Mutating a nanobody against a PadR domain

The target was the bacterial transcription regulator PadR N-terminal domain-containing protein.

Target sequence: MKKPAAPLTPAVFHILLALADGPLHGYAIMQAVEESAGPTPPMGPGTIYGSLQRMEEAGLVKELPAPGDDRRRTFALQPAGRRALAGEAERLARLTALVRSKRLVPDEA

Starting nanobody, numbered sequentially along the chain: DVQLVESGGGSVQAGGSLRLSCAASGKTYSIFAMGWFRQAPGKEREGVAAGGFLSTGTYYADSVKGRFTVSLDNAENTVYLQMNSLKPEDTALYYCAAGRPYEIDSVPESYFDYWGQGTQVTVSS

All structures and outcomes here were computed, and none was confirmed by experiment.

In step 1, the variant T28R+I31V+S55N had far lower predicted affinity than the starting design, which remained the incumbent. Binder T28 and I31 had hydrogen-bonded through their backbones to target R54, while S55 in CDR2 had grazed target residues A6 to T9. The variant had no reliable pose, and no single mutation could be blamed.

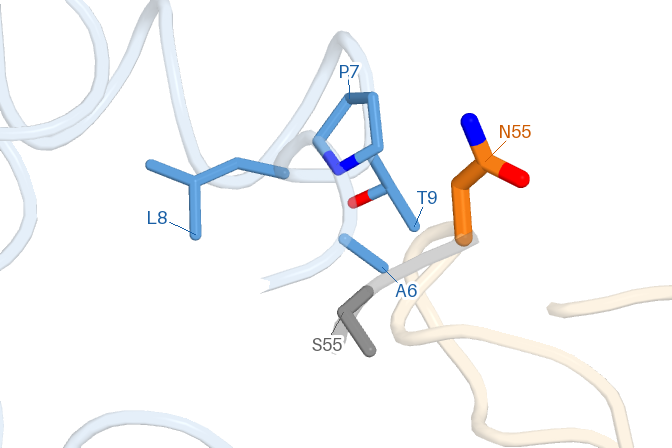
S55N near target A6, P7, L8 and T9, overlaid on the earlier pose, with the old side chain gray, the new one orange and target residues blue. Each close-up shows one of several predicted models, with close polar atoms joined by dashes; some don't hold up in repeat predictions, and the text doesn't count them.

In step 2, Y102I on its own appeared binding-neutral in the model and was not kept. This CDR3 tyrosine had only brushed target L8 and A84, and isoleucine brushed A58 instead. Binder Y29 gained contact with target G50, but the aromatic ring at 102 seemed dispensable.

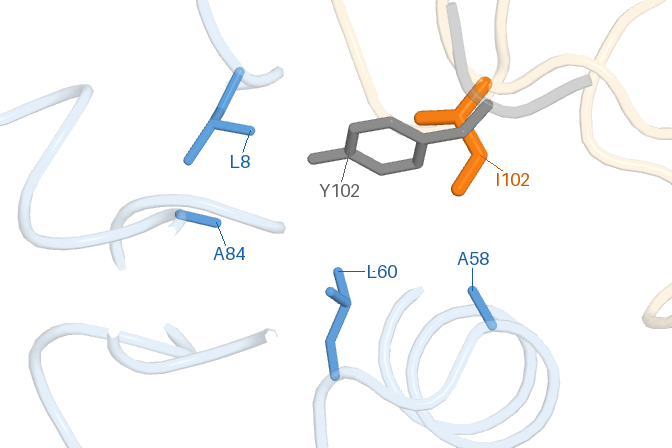
Y102I with target L8, A58, L60 and A84.

In step 3, S55N greatly undermined the predicted interaction and was discarded. Serine had lain lightly against the target's A6 to T9 loop, and with asparagine no dependable pose emerged. The larger amide may have fitted poorly there, and it could have sufficed to explain step 1.

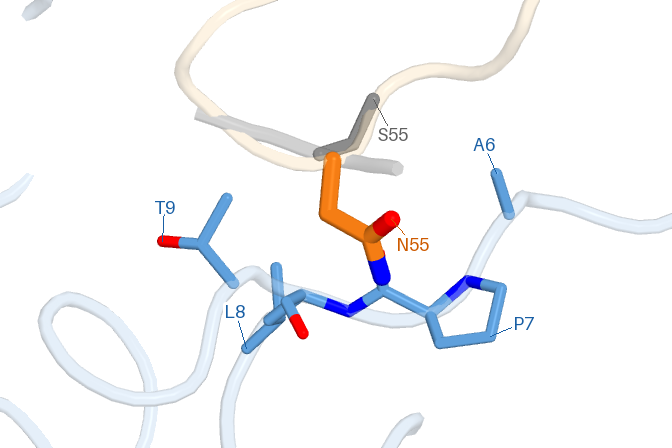
S55N overlaid on the earlier pose, beside target A6, P7, L8 and T9.

In step 4, following Y29D, predicted affinity fell far below the incumbent's. The CDR1 tyrosine had packed against target Q53, whereas the variant could not be placed with confidence. Aspartate probably offered too little surface, and its charge may have been unwelcome near target E57.

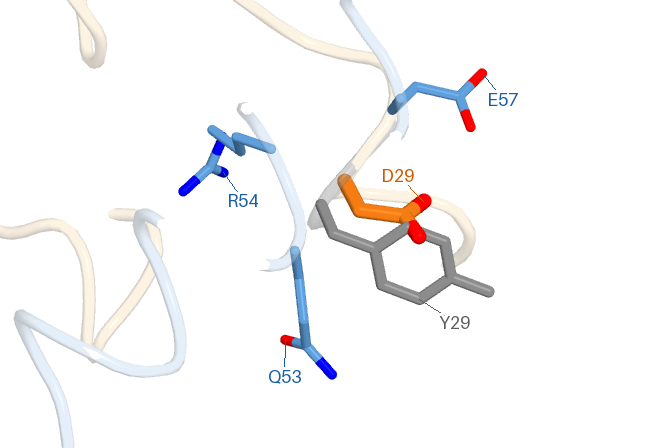
Y29D with target Q53, R54 and E57.

In step 5, the G52L variant improved on the incumbent in silico and replaced it. Neither glycine nor leucine at this CDR2 position held a steady target contact. However, binder Y29 gained packing on target G50 and R54, while binder T56 lost its packing on target T9. The benefit was presumably indirect, perhaps because leucine restricted a flexible loop.

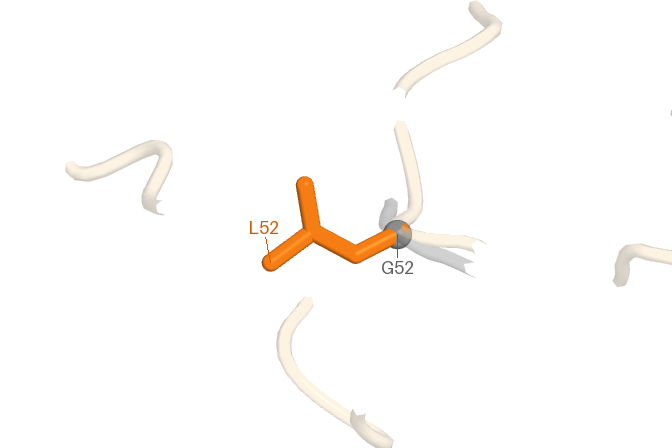
G52L, with no target residue close enough to draw.

In step 6, the variant L54Y had far lower predicted affinity than the incumbent. Binder L54 in CDR2 had made a backbone-to-backbone hydrogen bond with target T9 and packed against target V12 and R54. Tyrosine gave no credible pose, suggesting that its long, rigid side chain did not fit the space leucine filled.

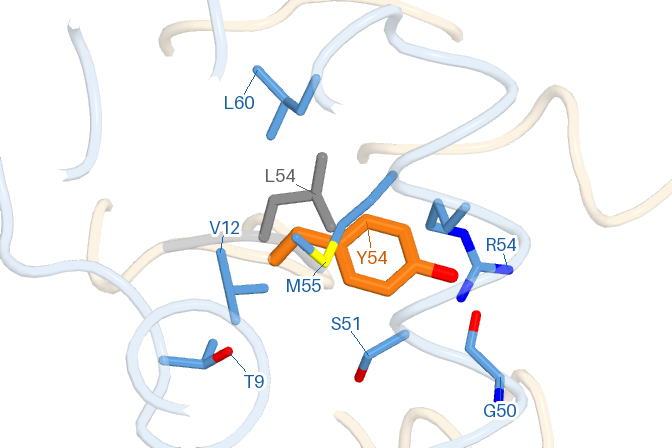
L54Y overlaid on the earlier pose, among target T9, V12, G50, S51, R54, M55 and L60.

In step 7, F32Y by itself appeared to disfavor binding in the prediction and was dropped. The CDR1 phenylalanine had rested on target R54, E57 and A58. Tyrosine added a hydrogen bond to the E57 backbone but lost the R54 packing. The new bond apparently did not repay that loss and the cost of taking a hydroxyl out of water.

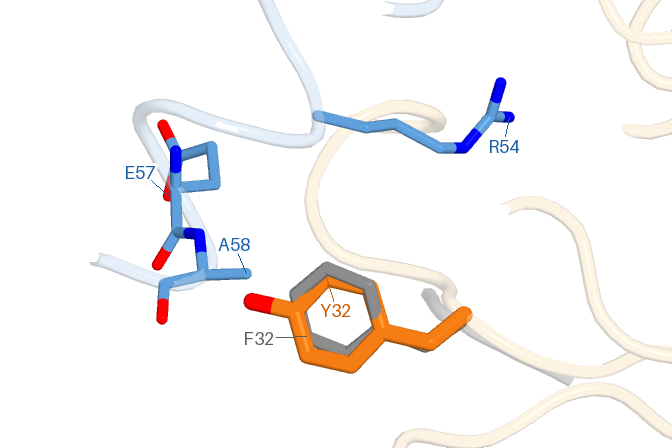
F32Y with target R54, E57 and A58.

In step 8, T28V reinforced the modelled interaction and joined G52L in the incumbent. Valine resembles threonine with a methyl in place of the hydroxyl, and it preserved this CDR1 position's backbone hydrogen bond to target R54. Binder Y102 lost packing on target A58, so the contacts did not explain the gain.

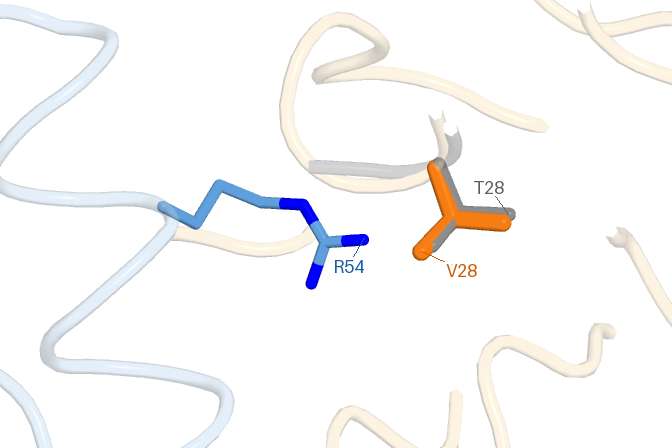
T28V beside target R54.

In step 9, Y102I was tried on the new incumbent, and predicted affinity was maintained. Tyrosine had skimmed target A58, and isoleucine made no lasting contact. As in step 2, the position seemed peripheral, and tyrosine stayed.

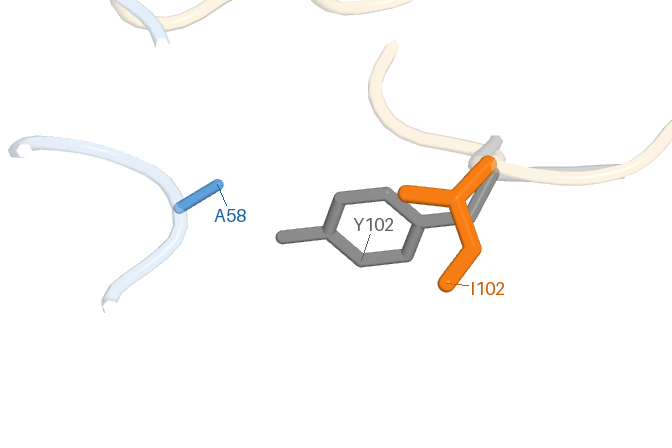
Y102I near target A58.

In step 10, L54Y was revisited, and its computed affinity declined steeply relative to the incumbent. Leucine had still been bonded to the target T9 backbone and packed on target V12 and R54, while tyrosine again yielded no trustworthy pose. Valine at binder position 28 had evidently not made the ring acceptable.

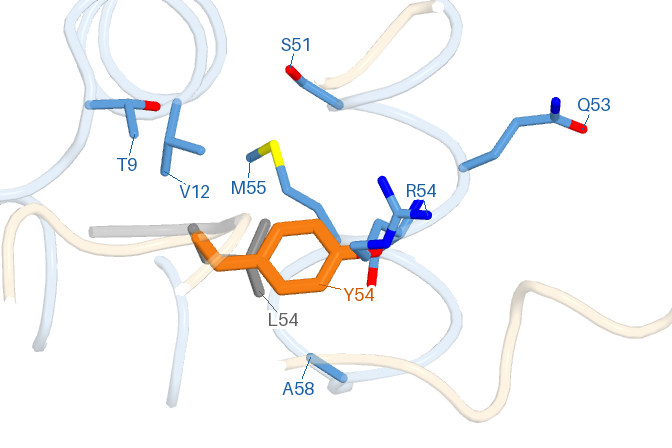
L54Y overlaid on the earlier pose, among target T9, V12, S51, Q53, R54, M55 and A58.

In step 11, the variant Y29F had predicted affinity similar to the incumbent's and was not adopted. Both rings packed against target G50, Q53 and R54. Read alongside Y29D, this suggested that the ring did the work, covering the helix where glycine leaves room, and that the hydroxyl was optional.

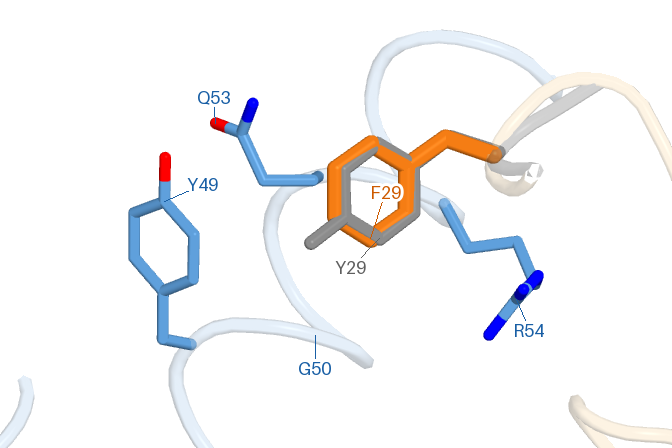
Y29F with target Y49, G50, Q53 and R54.

In step 12, L54M+T56S+D105M, taken together, appeared to disfavor binding strongly in the model. Methionine at 54 kept leucine's contacts and also reached target M55, and serine at 56 kept both hydrogen bonds to target P7. In CDR3, D105M removed a salt bridge with target K3. That loss was a plausible cause, although no mutation here was tested alone.

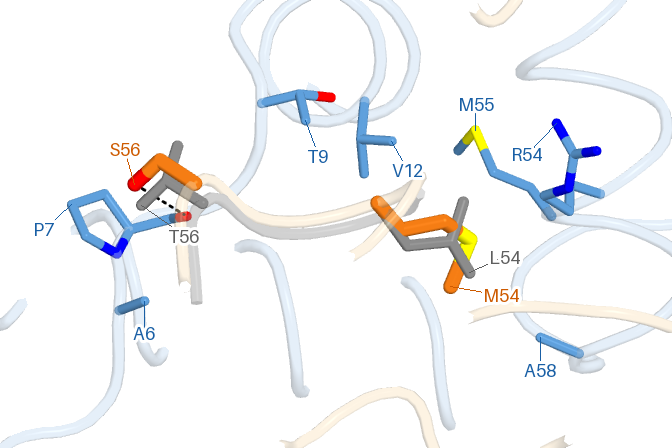
L54M+T56S with target A6, P7, T9, V12, R54, M55 and A58.

In step 13, F53D severely undermined the predicted interaction. This CDR2 phenylalanine had packed on target R54, and the variant had no convincing pose. Aspartate might seem a natural partner for arginine, but the site apparently needed a broad surface such as a ring, which can lie against arginine's chain and flat charged end.

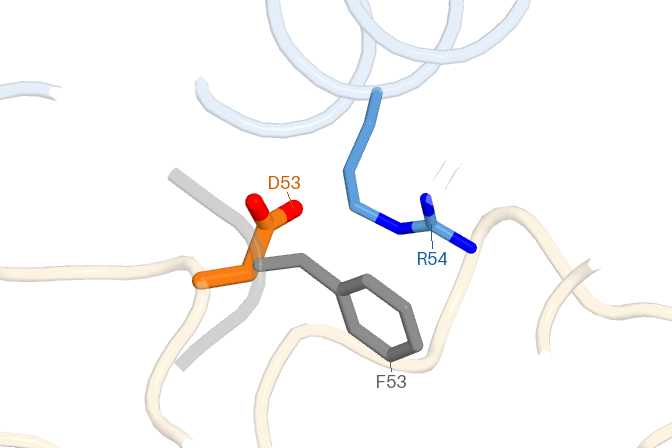
F53D overlaid on the earlier pose, beside target R54.

In step 14, after S30K, predicted affinity decreased relative to the incumbent. Serine in CDR1 had scarcely reached target E57, and lysine formed a salt bridge with it. Binder Y102 regained packing on target A58, but binder Y29 lost its packing on target G50 and R54. The salt bridge was probably worth less than the ring contacts it cost.

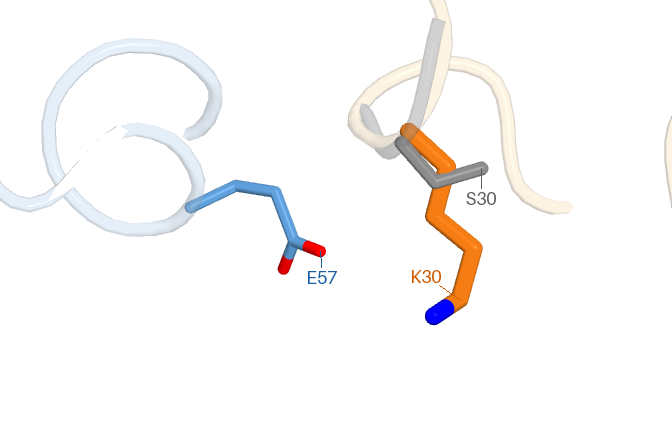
S30K beside target E57.

In step 15, the L54I+S55N+Y102D variant's affinity dropped far below the incumbent's in silico. Isoleucine at 54 kept target T9 and V12 but lost R54. Asparagine at 55 added target L8 to serine's A6 contact, aspartate at 102 lost a faint touch on target A58, and binder T56 regained target T9. Given step 3, S55N was a suspect, as was the lost arginine packing.

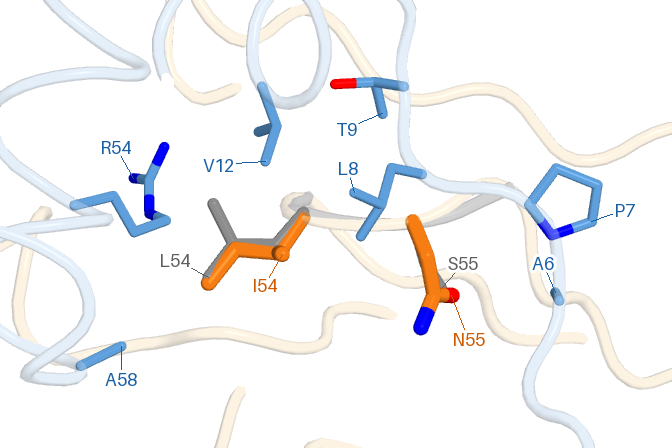
L54I+S55N with target A6, P7, L8, T9, V12, R54 and A58.

In step 16, the variant Y29L+G57V+Y102D had far lower predicted affinity than the incumbent. Leucine at 29 gave up target G50, Q53 and R54 for E57, and aspartate at 102 made no steady contact. In CDR2, V57 packed on target A6, L54 reached target M55, and T56 gained target T9 while ceding one hydrogen bond with target P7 to S55. Losing the ring at 29 may have mattered, but it was not isolated.

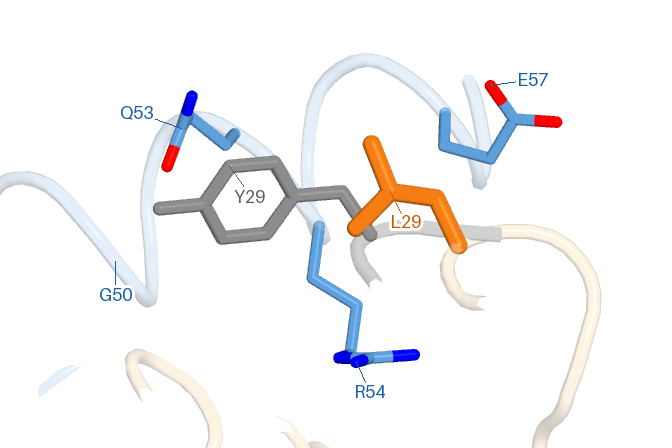
Y29L with target G50, Q53, R54 and E57.

In step 17, R100K alone appeared binding-neutral in the prediction and was not kept. The CDR3 arginine had only glanced against target E57, and lysine had no persistent contact. Both are positive, so this step said little about whether the charge mattered.

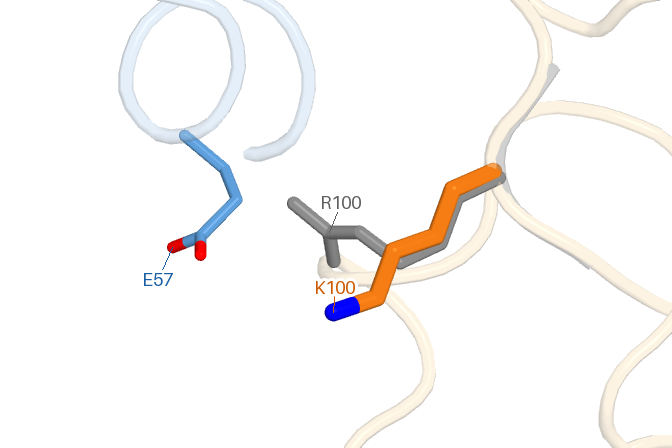
R100K near target E57.

In step 18, I31V+S55T+T56E strengthened the predicted interaction, and all three mutations entered the incumbent. Binder V31 preserved the backbone hydrogen bond to target R54, and packing at 55 moved from target A6 to L8. Glutamate at 56 kept the backbone-to-backbone bond with target P7 and traded the other hydrogen bond for packing on P7 and T9. A closer fit along the target loop may have helped, but the credit belonged to the set.

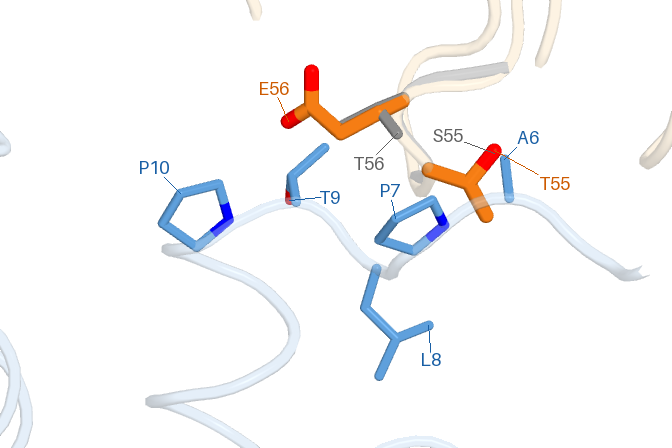
S55T+T56E with target A6, P7, L8, T9 and P10.

In step 19, following V28F+Y29F+T55N, predicted affinity decreased sharply from the incumbent's. Binder F28 still bonded through its backbone to target R54, F29 still covered target G50, Q53 and R54, and N55 still packed on target L8, so the contacts offered no explanation. Y29F had been neutral earlier, which pointed toward asparagine at 55 or added bulk at 28.

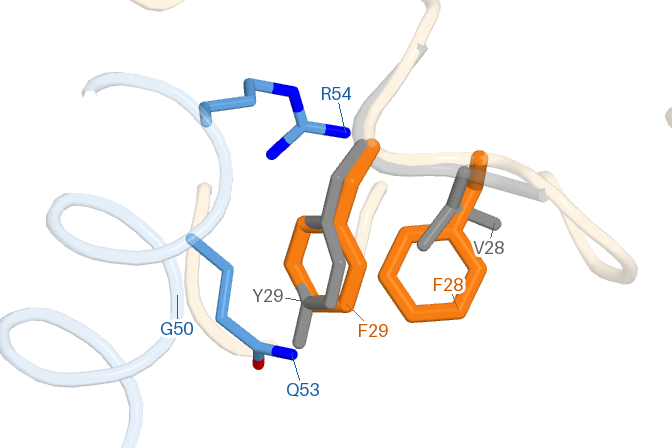
V28F+Y29F with target G50, Q53 and R54.

The best design overall came from step 18 and carried T28V+I31V+G52L+S55T+T56E. It had a confidently modelled interface and was predicted to bind far better than the start.

Final sequence: DVQLVESGGGSVQAGGSLRLSCAASGKVYSVFAMGWFRQAPGKEREGVAAGLFLTEGTYYADSVKGRFTVSLDNAENTVYLQMNSLKPEDTALYYCAAGRPYEIDSVPESYFDYWGQGTQVTVSS

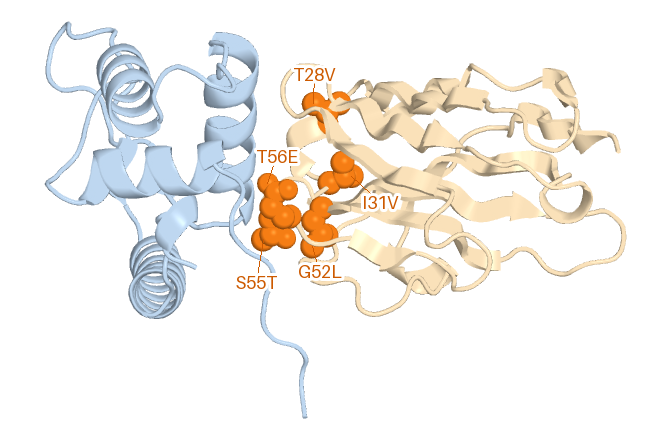
The final complex, with the target pale blue, the binder pale orange and side chains that differ from the start as orange spheres.

The predictions favored a binder that surrounded target R54 and followed the target's P7 to T9 loop. The arginine was packed by binder Y29, F32, F53 and L54 and hydrogen-bonded by the backbones of V28 and V31 and by framework N74 and N77. The preferred side chains were an aromatic ring at 29, phenylalanine at 32 and 53, and leucine at 54, with valine at 28 and leucine at 52 helping for less obvious reasons. Binder positions 54 and 56 made backbone hydrogen bonds to the target loop, and threonine at 55 with glutamate at 56 was favored in combination with valine at 31.

The predictions argued against aspartate at 29 or 53, tyrosine at 32 or 54, lysine at 30, and asparagine at 55, which fared far worse in every variant that contained it. More tentatively, they favored keeping binder D105 for target K3. Above all, they disfavored new polar contacts that came at the expense of packing on target R54.